# Designing a minibinder against a Nudix hydrolase domain

Let's begin with a histidine. It sits on a loop of our target, a Nudix hydrolase domain-containing protein from unclassified Candidatus Saccharibacteria, and it offers a binder both backbone hydrogen bonds and a ring to pack against.

Here is the target: MPHIHTLDGQHDITVSAYIVRMQDDEPLVLVHMHRKLGKLMQAGGHIELAETPWAALAHELAEETGYQLNELSVLQPTKQLPTLEHAVIHPVPLLVNTHRVNAEHYHSDLCYAFIARAIPARAQAEGEADDIRWLTLPELQCEVASGTALEDVYEIYTHIVTQCLERYEWVYADAFSIADPVDLVF

And here is our starting minibinder, 67 residues long: SDEDEEILESVLDQIEEFLKEEGLIPMSDGEVFVRKNGFILIVFYELRLEDGETESFVIVVSVPRRR

In silico complex, binder last:
């Protein structure tokens, strides 16, 4: 049985969505302008206290990109996941990043990679970033060189496009539940 | 609470049984985030493949809290 550590103090947990669309065999990656940082970034945000990770991701995708989960596939390992009693299992993240924000605070980000077959069917929510952009990897690299995008975003998208698309299964993103486990009958 | 710990242990036991049935060896600790409506459990596993390669495996689960 693995050791479980309950995290003390203040910890932020977030979800990130890296979205790739193939247009005429060219990969395009989705970024949006993060208003506070002033940088082009992947979609994502905090998991609110009343949200599960997958519900939070669905919420942030709708607000920041206009995507619904039924428009996307998520990259998953080929290993089958168990069926659990008394719990909701979420998709396996592509990676999990935990880092210290300051002496007392940690931040953990659950990173997911998605494939889209088309641009979003809906307009993004009012008051969100107006600049949803689909870039090629060279275009994103130019934004990094110009200081308008983060190196980590470019590196993660490059890894997804060059290493992950053929190694992972493409699973419909709405195959995973957004339900709160408190509301399920087991 | 005692009921919360019991549910968490049951979920962890189910995960571990699954991994053992698949021939997987747990190599990592896990983390629990306490939320208003329950817990978020993140469990890290590494798999030693026959070729000497390793594969990382992460299970993310939402677990209910009583009341």
């Amino acid at each position: 049985m693995p050791h479980i550590h309950t995290l003390d103090g203040q910890h932020d947990i977030t979800v990130s969505a890296y979205i790739v669309r193939m247009q005429d065999d060219e990969p395009l990656v989705l970024v949006h302008m993060h208003r506070k940082l002033g940088k082009l970034m992947q979609a994502g945000g905090h998991i609110e206290l009343a949200e599960t990770p997958w519900a939070a991701l669905a919420h942030e995708l709708a607000e920041e990109t206009g995507y619904q989960l039924n428009e996307l596939s998520v990259l998953q390992p080929t290993k089958q996941l168990p069926t659990l009693e008394h719990a909701v299992i979420h998709p396996v993240p592509l990676l999990v990043n935990t880092h210290r924000v300051n002496a007392e605070h940690y931040h953990s980000d659950l990173c997911y990679a998605f494939i889209a077959r088309a641009i979003p069917a809906r307009a993004q929510a009012e008051g969100e970033a107006d600049d949803i952009r689909w870039l090629t990897l060279p275009e994103l690299q130019c934004e990094v060189a110009s200081g308008t995008a983060l190196e980590d975003v470019y590196e993660i998208y490059t890894h997804i496009v060059t290493q992950c698309l053929e190694r992972y299964e493409w699973v419909y993103a709405d195959a995973f539940s957004i339900a709160d486990p408190v509301d399920l009958v087991f | 609470s005692d009921e919360d710990e019991e549910i968490l242990e049951s979920v962890l036991d189910q995960i571990e049984e699954f991994l053992k049935e698949e021939g997987l060896i747990p190599m990592s600790d896990g983390e629990v985030f306490v939320r208003k409506n329950g817990f978020i459990l993140i469990v890290f596993y590494e798999l030693r493949l026959e070729d000497g390669e390793t594969e990382s495996f992460v299970i993310v689960v939402s677990v209910p809290r009583r009341r």

All the structures and effects we discuss come from computation, with no experiment behind them.

That histidine is the target's His90, and Val60 and Ser62 on the binder's third strand both hydrogen-bond to it. The binder's helix lies along the target's Leu81 to Ala87, while its first strand meets the target's N-terminus. Each step starts from the best design so far, which we call the reference.

Step 1. We begin with G30S, in the binder loop before the first strand, where glycine makes backbone hydrogen bonds to the target's His3 and His5. The predicted binding call is essentially unchanged, so glycine stays. Serine keeps the His3 bond and touches the target's Pro2, but loses the His5 bond, which looks like an even trade.

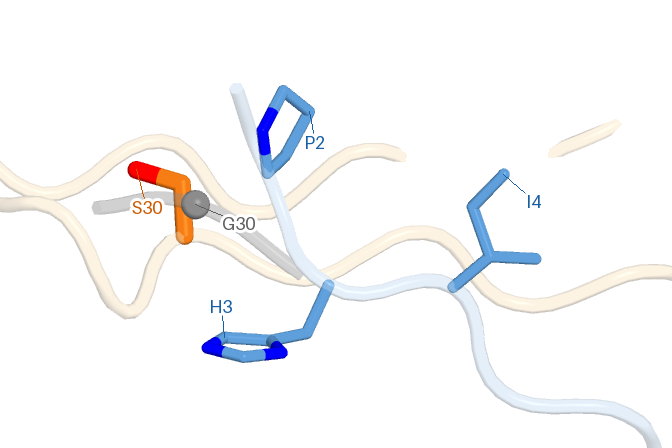
G30S beside the target's Pro2, His3 and Ile4, with the old side chain gray, the new one orange and target residues blue. These views use one predicted model apiece and draw its polar contacts as dashes; the discussion ignores those that don't recur across predictions.

Step 2. V58A shortens a third-strand valine that rests on the target's Pro93. If you make this swap, predicted binding goes up, and we have a new reference. Alanine only grazes the target's Val92, Pro93 and Val96. Next door, the binder's Phe57 trades the target's Lys79 for Tyr168, and the binder's Glu22 loses its salt bridge to that lysine. Perhaps a smaller side chain lets the strand settle more comfortably.

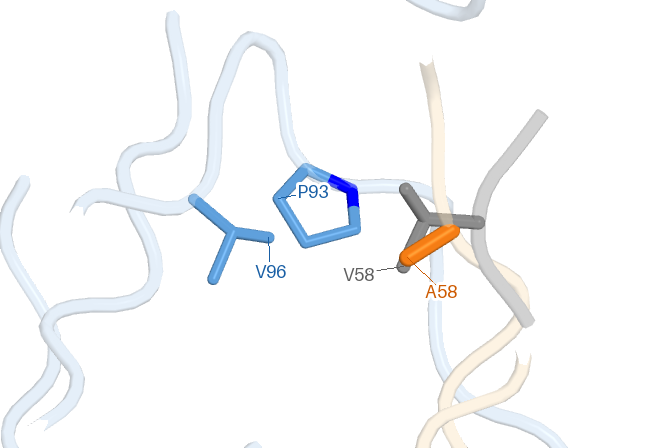
V58A with the target's Pro93 and Val96.

Step 3. K36D reverses the charge of a loop lysine that lies against the target's Leu49 and Ala50. In the model, this renders the binder no more or less sticky, and we keep lysine. Aspartate gives up Ala50 but retains the packing and backbone hydrogen bond with Leu49, so charge probably matters little here.

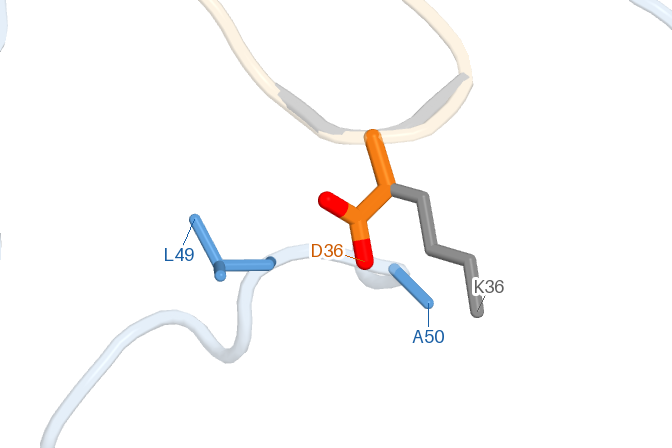
K36D with the target's Leu49 and Ala50.

Step 4. Next is N37K, where the reference's loop asparagine only brushes the target's Leu49, Ala50, Asp180 and Val182. At a quick pass, the prediction seems binding-neutral, and the reference stands. Lysine leans on Val182 but forms no salt bridge with Asp180, which may be why its charge buys nothing.

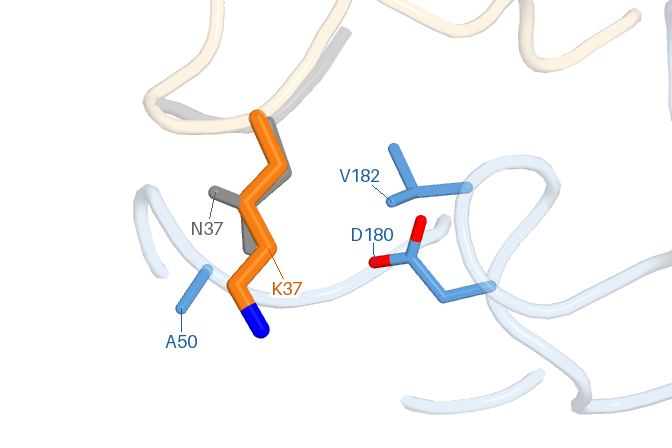
N37K with the target's Ala50, Asp180 and Val182.

Step 5. S28D replaces a loop serine at the fringe of the target's Pro2 and His3. The computed effect on binding, judged against the reference, is neutral, so serine stays. Aspartate gains a backbone hydrogen bond to His3, but near a presumably mobile chain end that may be worth little.

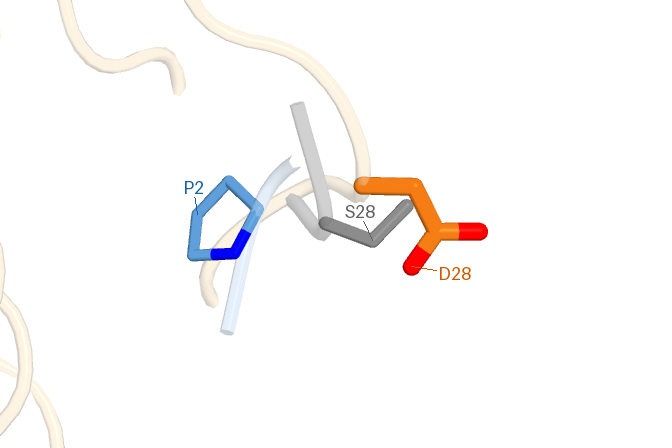
S28D with the target's Pro2.

Step 6. Now we combine E9W, I15H and L47Q. On the binder's helix, Glu9 touches the target's Met1 and Ile15 its Leu84, while second-strand Leu47 skims the target's Pro77 and Thr78. This set is predicted to strongly disfavor binding, and we drop it. Tryptophan and histidine keep the old partners and glutamine reaches the target's Lys79, but the binder's first strand loses hold of the target's Leu7. Polar histidine may suit Leu84 poorly, though we cannot single out one swap.

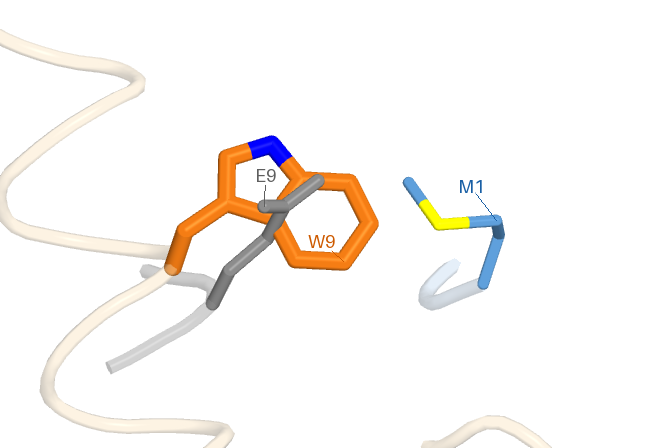
E9W with the target's Met1.

Step 7. Take F18L, E31L and N37L together. The helix's Phe18 sits on the target's Leu81 and Pro82, while the binder's first-strand Glu31 and loop Asn37 make only glancing contact. The predicted call is binding greatly weakened, so the reference holds. Yet all three leucines find target partners: Leu18 adds Leu84, Leu31 meets His5, and Leu37 meets Ala50, Asp180 and Pro181. Packing lost elsewhere on the target's Leu84, His86 and Ile89 might outweigh that, but the contacts give no clear answer.

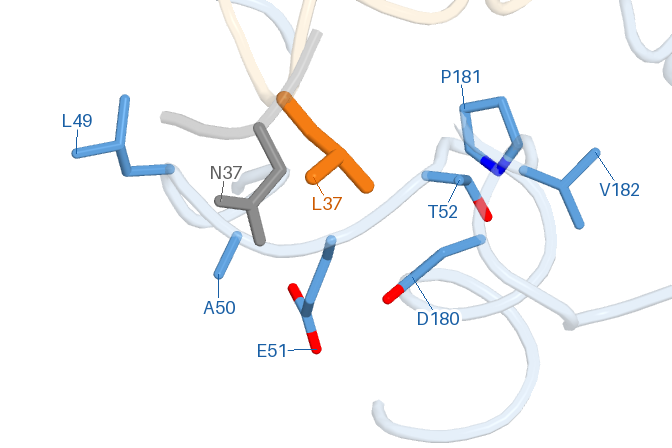
N37L with the target's Leu49 to Thr52 and Asp180 to Val182.

Step 8. D29I replaces a loop aspartate lying against the target's His3. If you make this swap, predicted binding stays put, and so does the reference. Isoleucine hardly reaches His3, suggesting that this contact carries little weight.

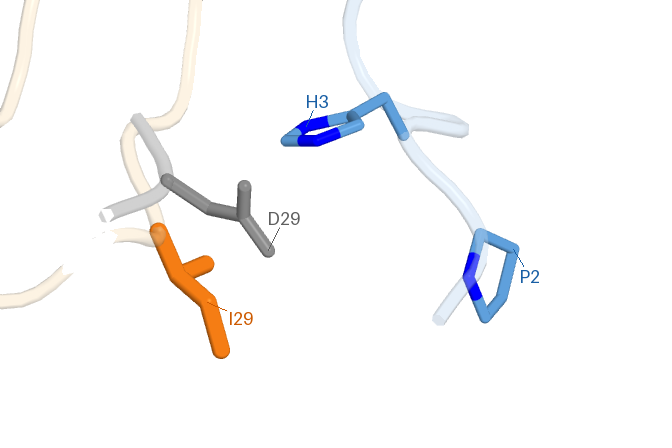
D29I with the target's Pro2 and His3.

Step 9. Here we have E9A, E31G and A58T. The binder's Glu9 touches the target's Met1, while its Glu31 and Ala58 only skim the surface. In the model, these swaps render the binder far less sticky, and we discard them. Ala9 lets go of Met1, Gly31 makes little contact, and Thr58 presses on the target's Pro93 and Val96. Threonine is branched like the earlier valine and may crowd this spot, while glycine may loosen the first strand. Either could contribute.

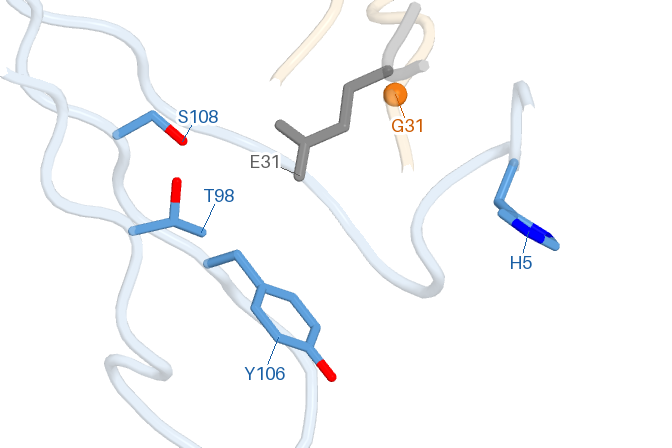
E31G with the target's His5, Thr98, Tyr106 and Ser108.

Step 10. V61A trims a third-strand valine nestled among the target's Leu84, Ala87 and Ile89. On a quick look, it seems neutral for predicted binding, and we keep valine. Alanine gives up most of that packing, so the contacts don't explain the tolerance.

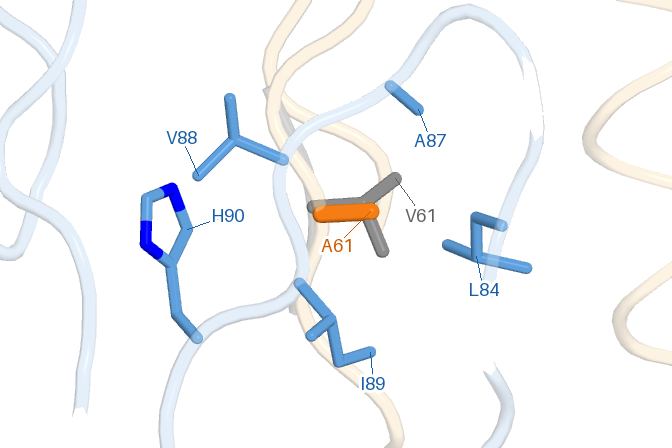
V61A with the target's Leu84 and Ala87 to His90.

Step 11. R35Q changes a first-strand arginine that touches the target's Leu49 and hydrogen-bonds to the backbone of its Ile47 and Glu48. Judged against the reference, the expected effect on binding is neutral, so arginine remains. Glutamine keeps Leu49 and bonds to the target's backbone at Glu48 and Glu51. An uncharged donor apparently serves about as well.

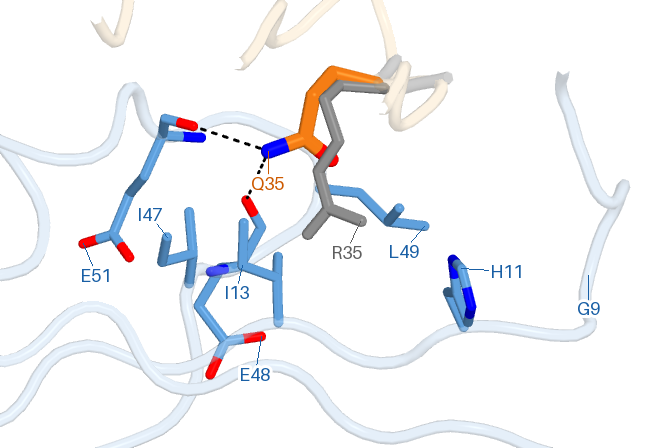
R35Q with target residues including Ile47, Glu48, Leu49 and Glu51.

Step 12. F18Y adds a hydroxyl to the helix ring that covers the target's Leu81 and Pro82. This swap has a neutral influence on modelled binding, and we leave it behind. Tyrosine keeps both contacts and hydrogen-bonds to the backbone of the target's Gln80. That gain may be offset as the binder's Ile15 slips off the target's Leu84.

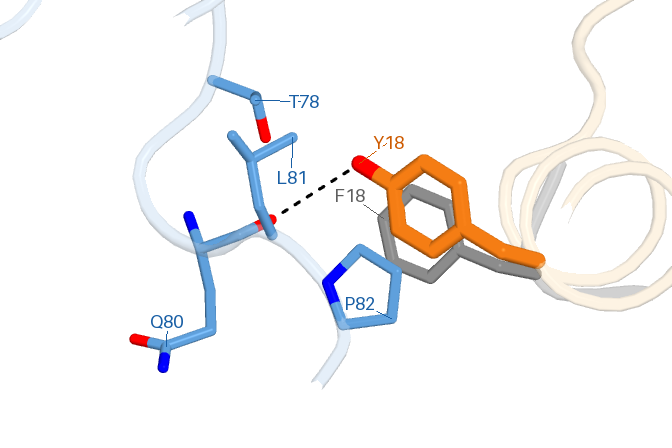
F18Y with the target's Thr78, Gln80, Leu81 and Pro82.

Step 13. Consider L12S, S28Y and V60M. The binder's helix Leu12 touches the target's Met1, and its Ser28 is peripheral. Its Val60 pairs with the target's His90 and rests on Pro93. The predicted call is weakened binding, so none is kept. Serine loses Met1, and tyrosine scarcely engages. Methionine keeps His90 and reaches the target's Pro53 and Leu110, while the binder's Ile40 loses the target's Ile13 and Ile47. The longer side chain may disturb nearby packing, though losing leucine could also matter.

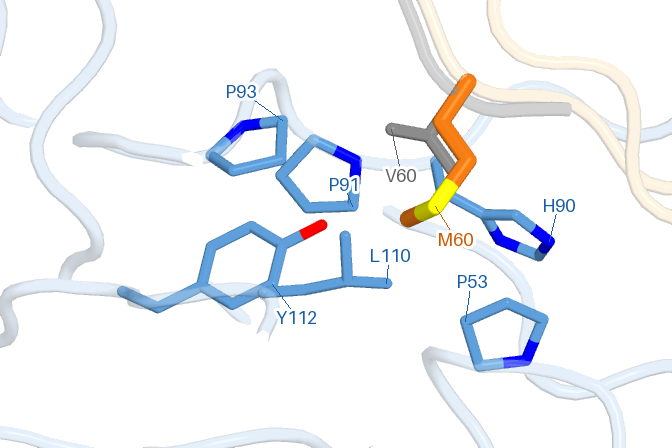
V60M with target residues including Pro53, His90, Pro93 and Leu110.

Step 14. Now come E9D, E31A and L49F. The binder's Glu9 touches the target's Met1, its Glu31 makes marginal contact, and its second-strand Leu49 brushes the target's Arg167. If you make all three, computed binding stays about level, and the reference is unchanged. Phenylalanine settles on the target's Arg167 and Tyr168, and the binder's Asp51 forms a salt bridge to that arginine. Meanwhile, our Asp9 loses Met1 and Ala31 remains marginal, so gains and losses may cancel.

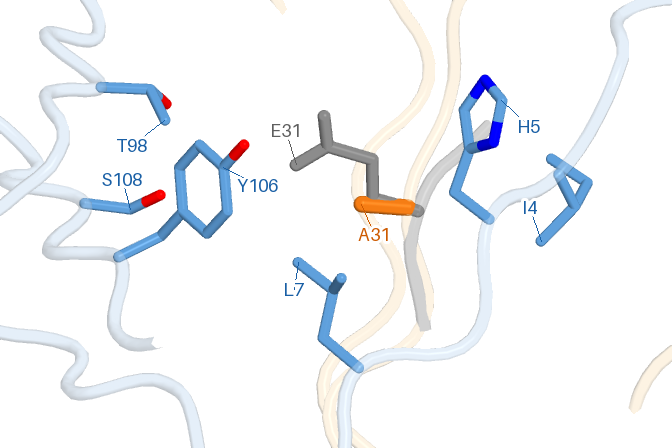
E31A with target residues including Ile4, His5 and Leu7.

Step 15. We turn to G30P, L47D and F57W. In the reference, Gly30 only skims the target's N-terminus and Leu47 its Pro77 and Thr78, while third-strand Phe57 lies against the target's Pro77, Val92 and Tyr168. These swaps are predicted to render the binder stickier, and all three enter the reference. Proline meets the target's Pro2 and makes a backbone bond to its His3. Aspartate forms a salt bridge with the target's Lys79, and tryptophan adds the target's Leu94 to the old ring's partners. A stiffer loop, paired charges and a broader ring could each help, but we cannot apportion the credit.

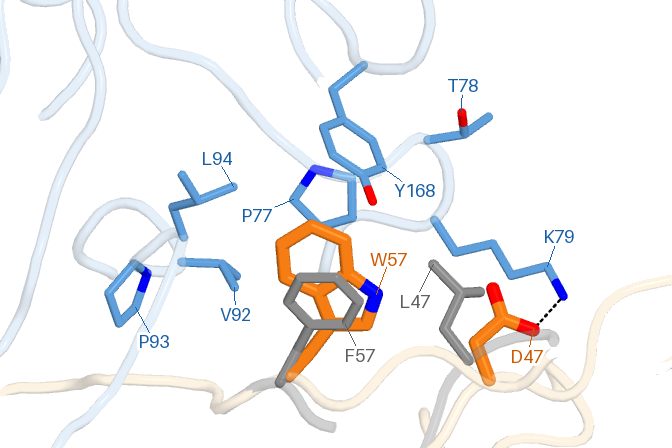
F57W and L47D with target residues including Pro77, Lys79, Val92, Leu94 and Tyr168.

So our best design carries V58A, G30P, L47D and F57W. It is predicted to bind far better than the start, and its interface is modelled with confidence.

Here is its sequence: SDEDEEILESVLDQIEEFLKEEGLIPMSDPEVFVRKNGFILIVFYEDRLEDGETESWAIVVSVPRRR

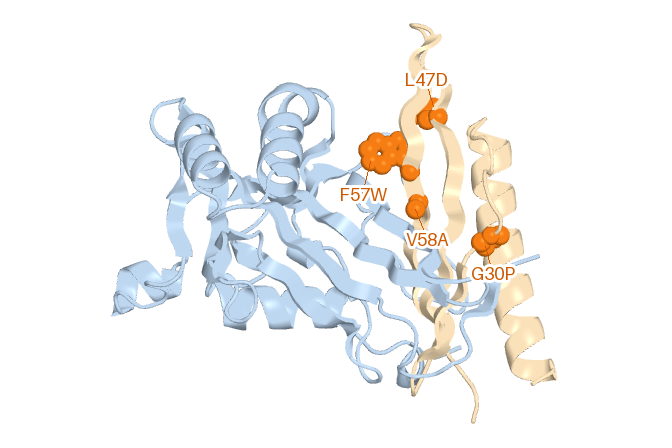
The whole final complex, with the target pale blue, the binder pale orange and side chains that differ from the start as orange spheres.

What does this target want? The predictions favor a binder whose backbone pairs with it, through Val60 and Ser62 at the target's His90 and Val88, and through Val32 at the target's His3 and His5. Around those anchors, the best design keeps nonpolar side chains at binder positions 15 and 40. Position 18 accepts either phenylalanine or tyrosine, and position 35 accepts either hydrogen-bond donor we saw.

The clearest single preference is for a small alanine at binder position 58, facing the target's Pro93. As a group, the predictions also favor a large aromatic at 57, an acid at 47 near the target's Lys79, and proline at 30. Single swaps at binder loop positions 28, 29, 36 and 37 make little difference.

As for what to avoid, the predictions argue against branched side chains at 58. More tentatively, since these come only in combinations, they caution against polar replacements at 12 and 15, losing the ring at 18, glycine at 31 and a long side chain at 60.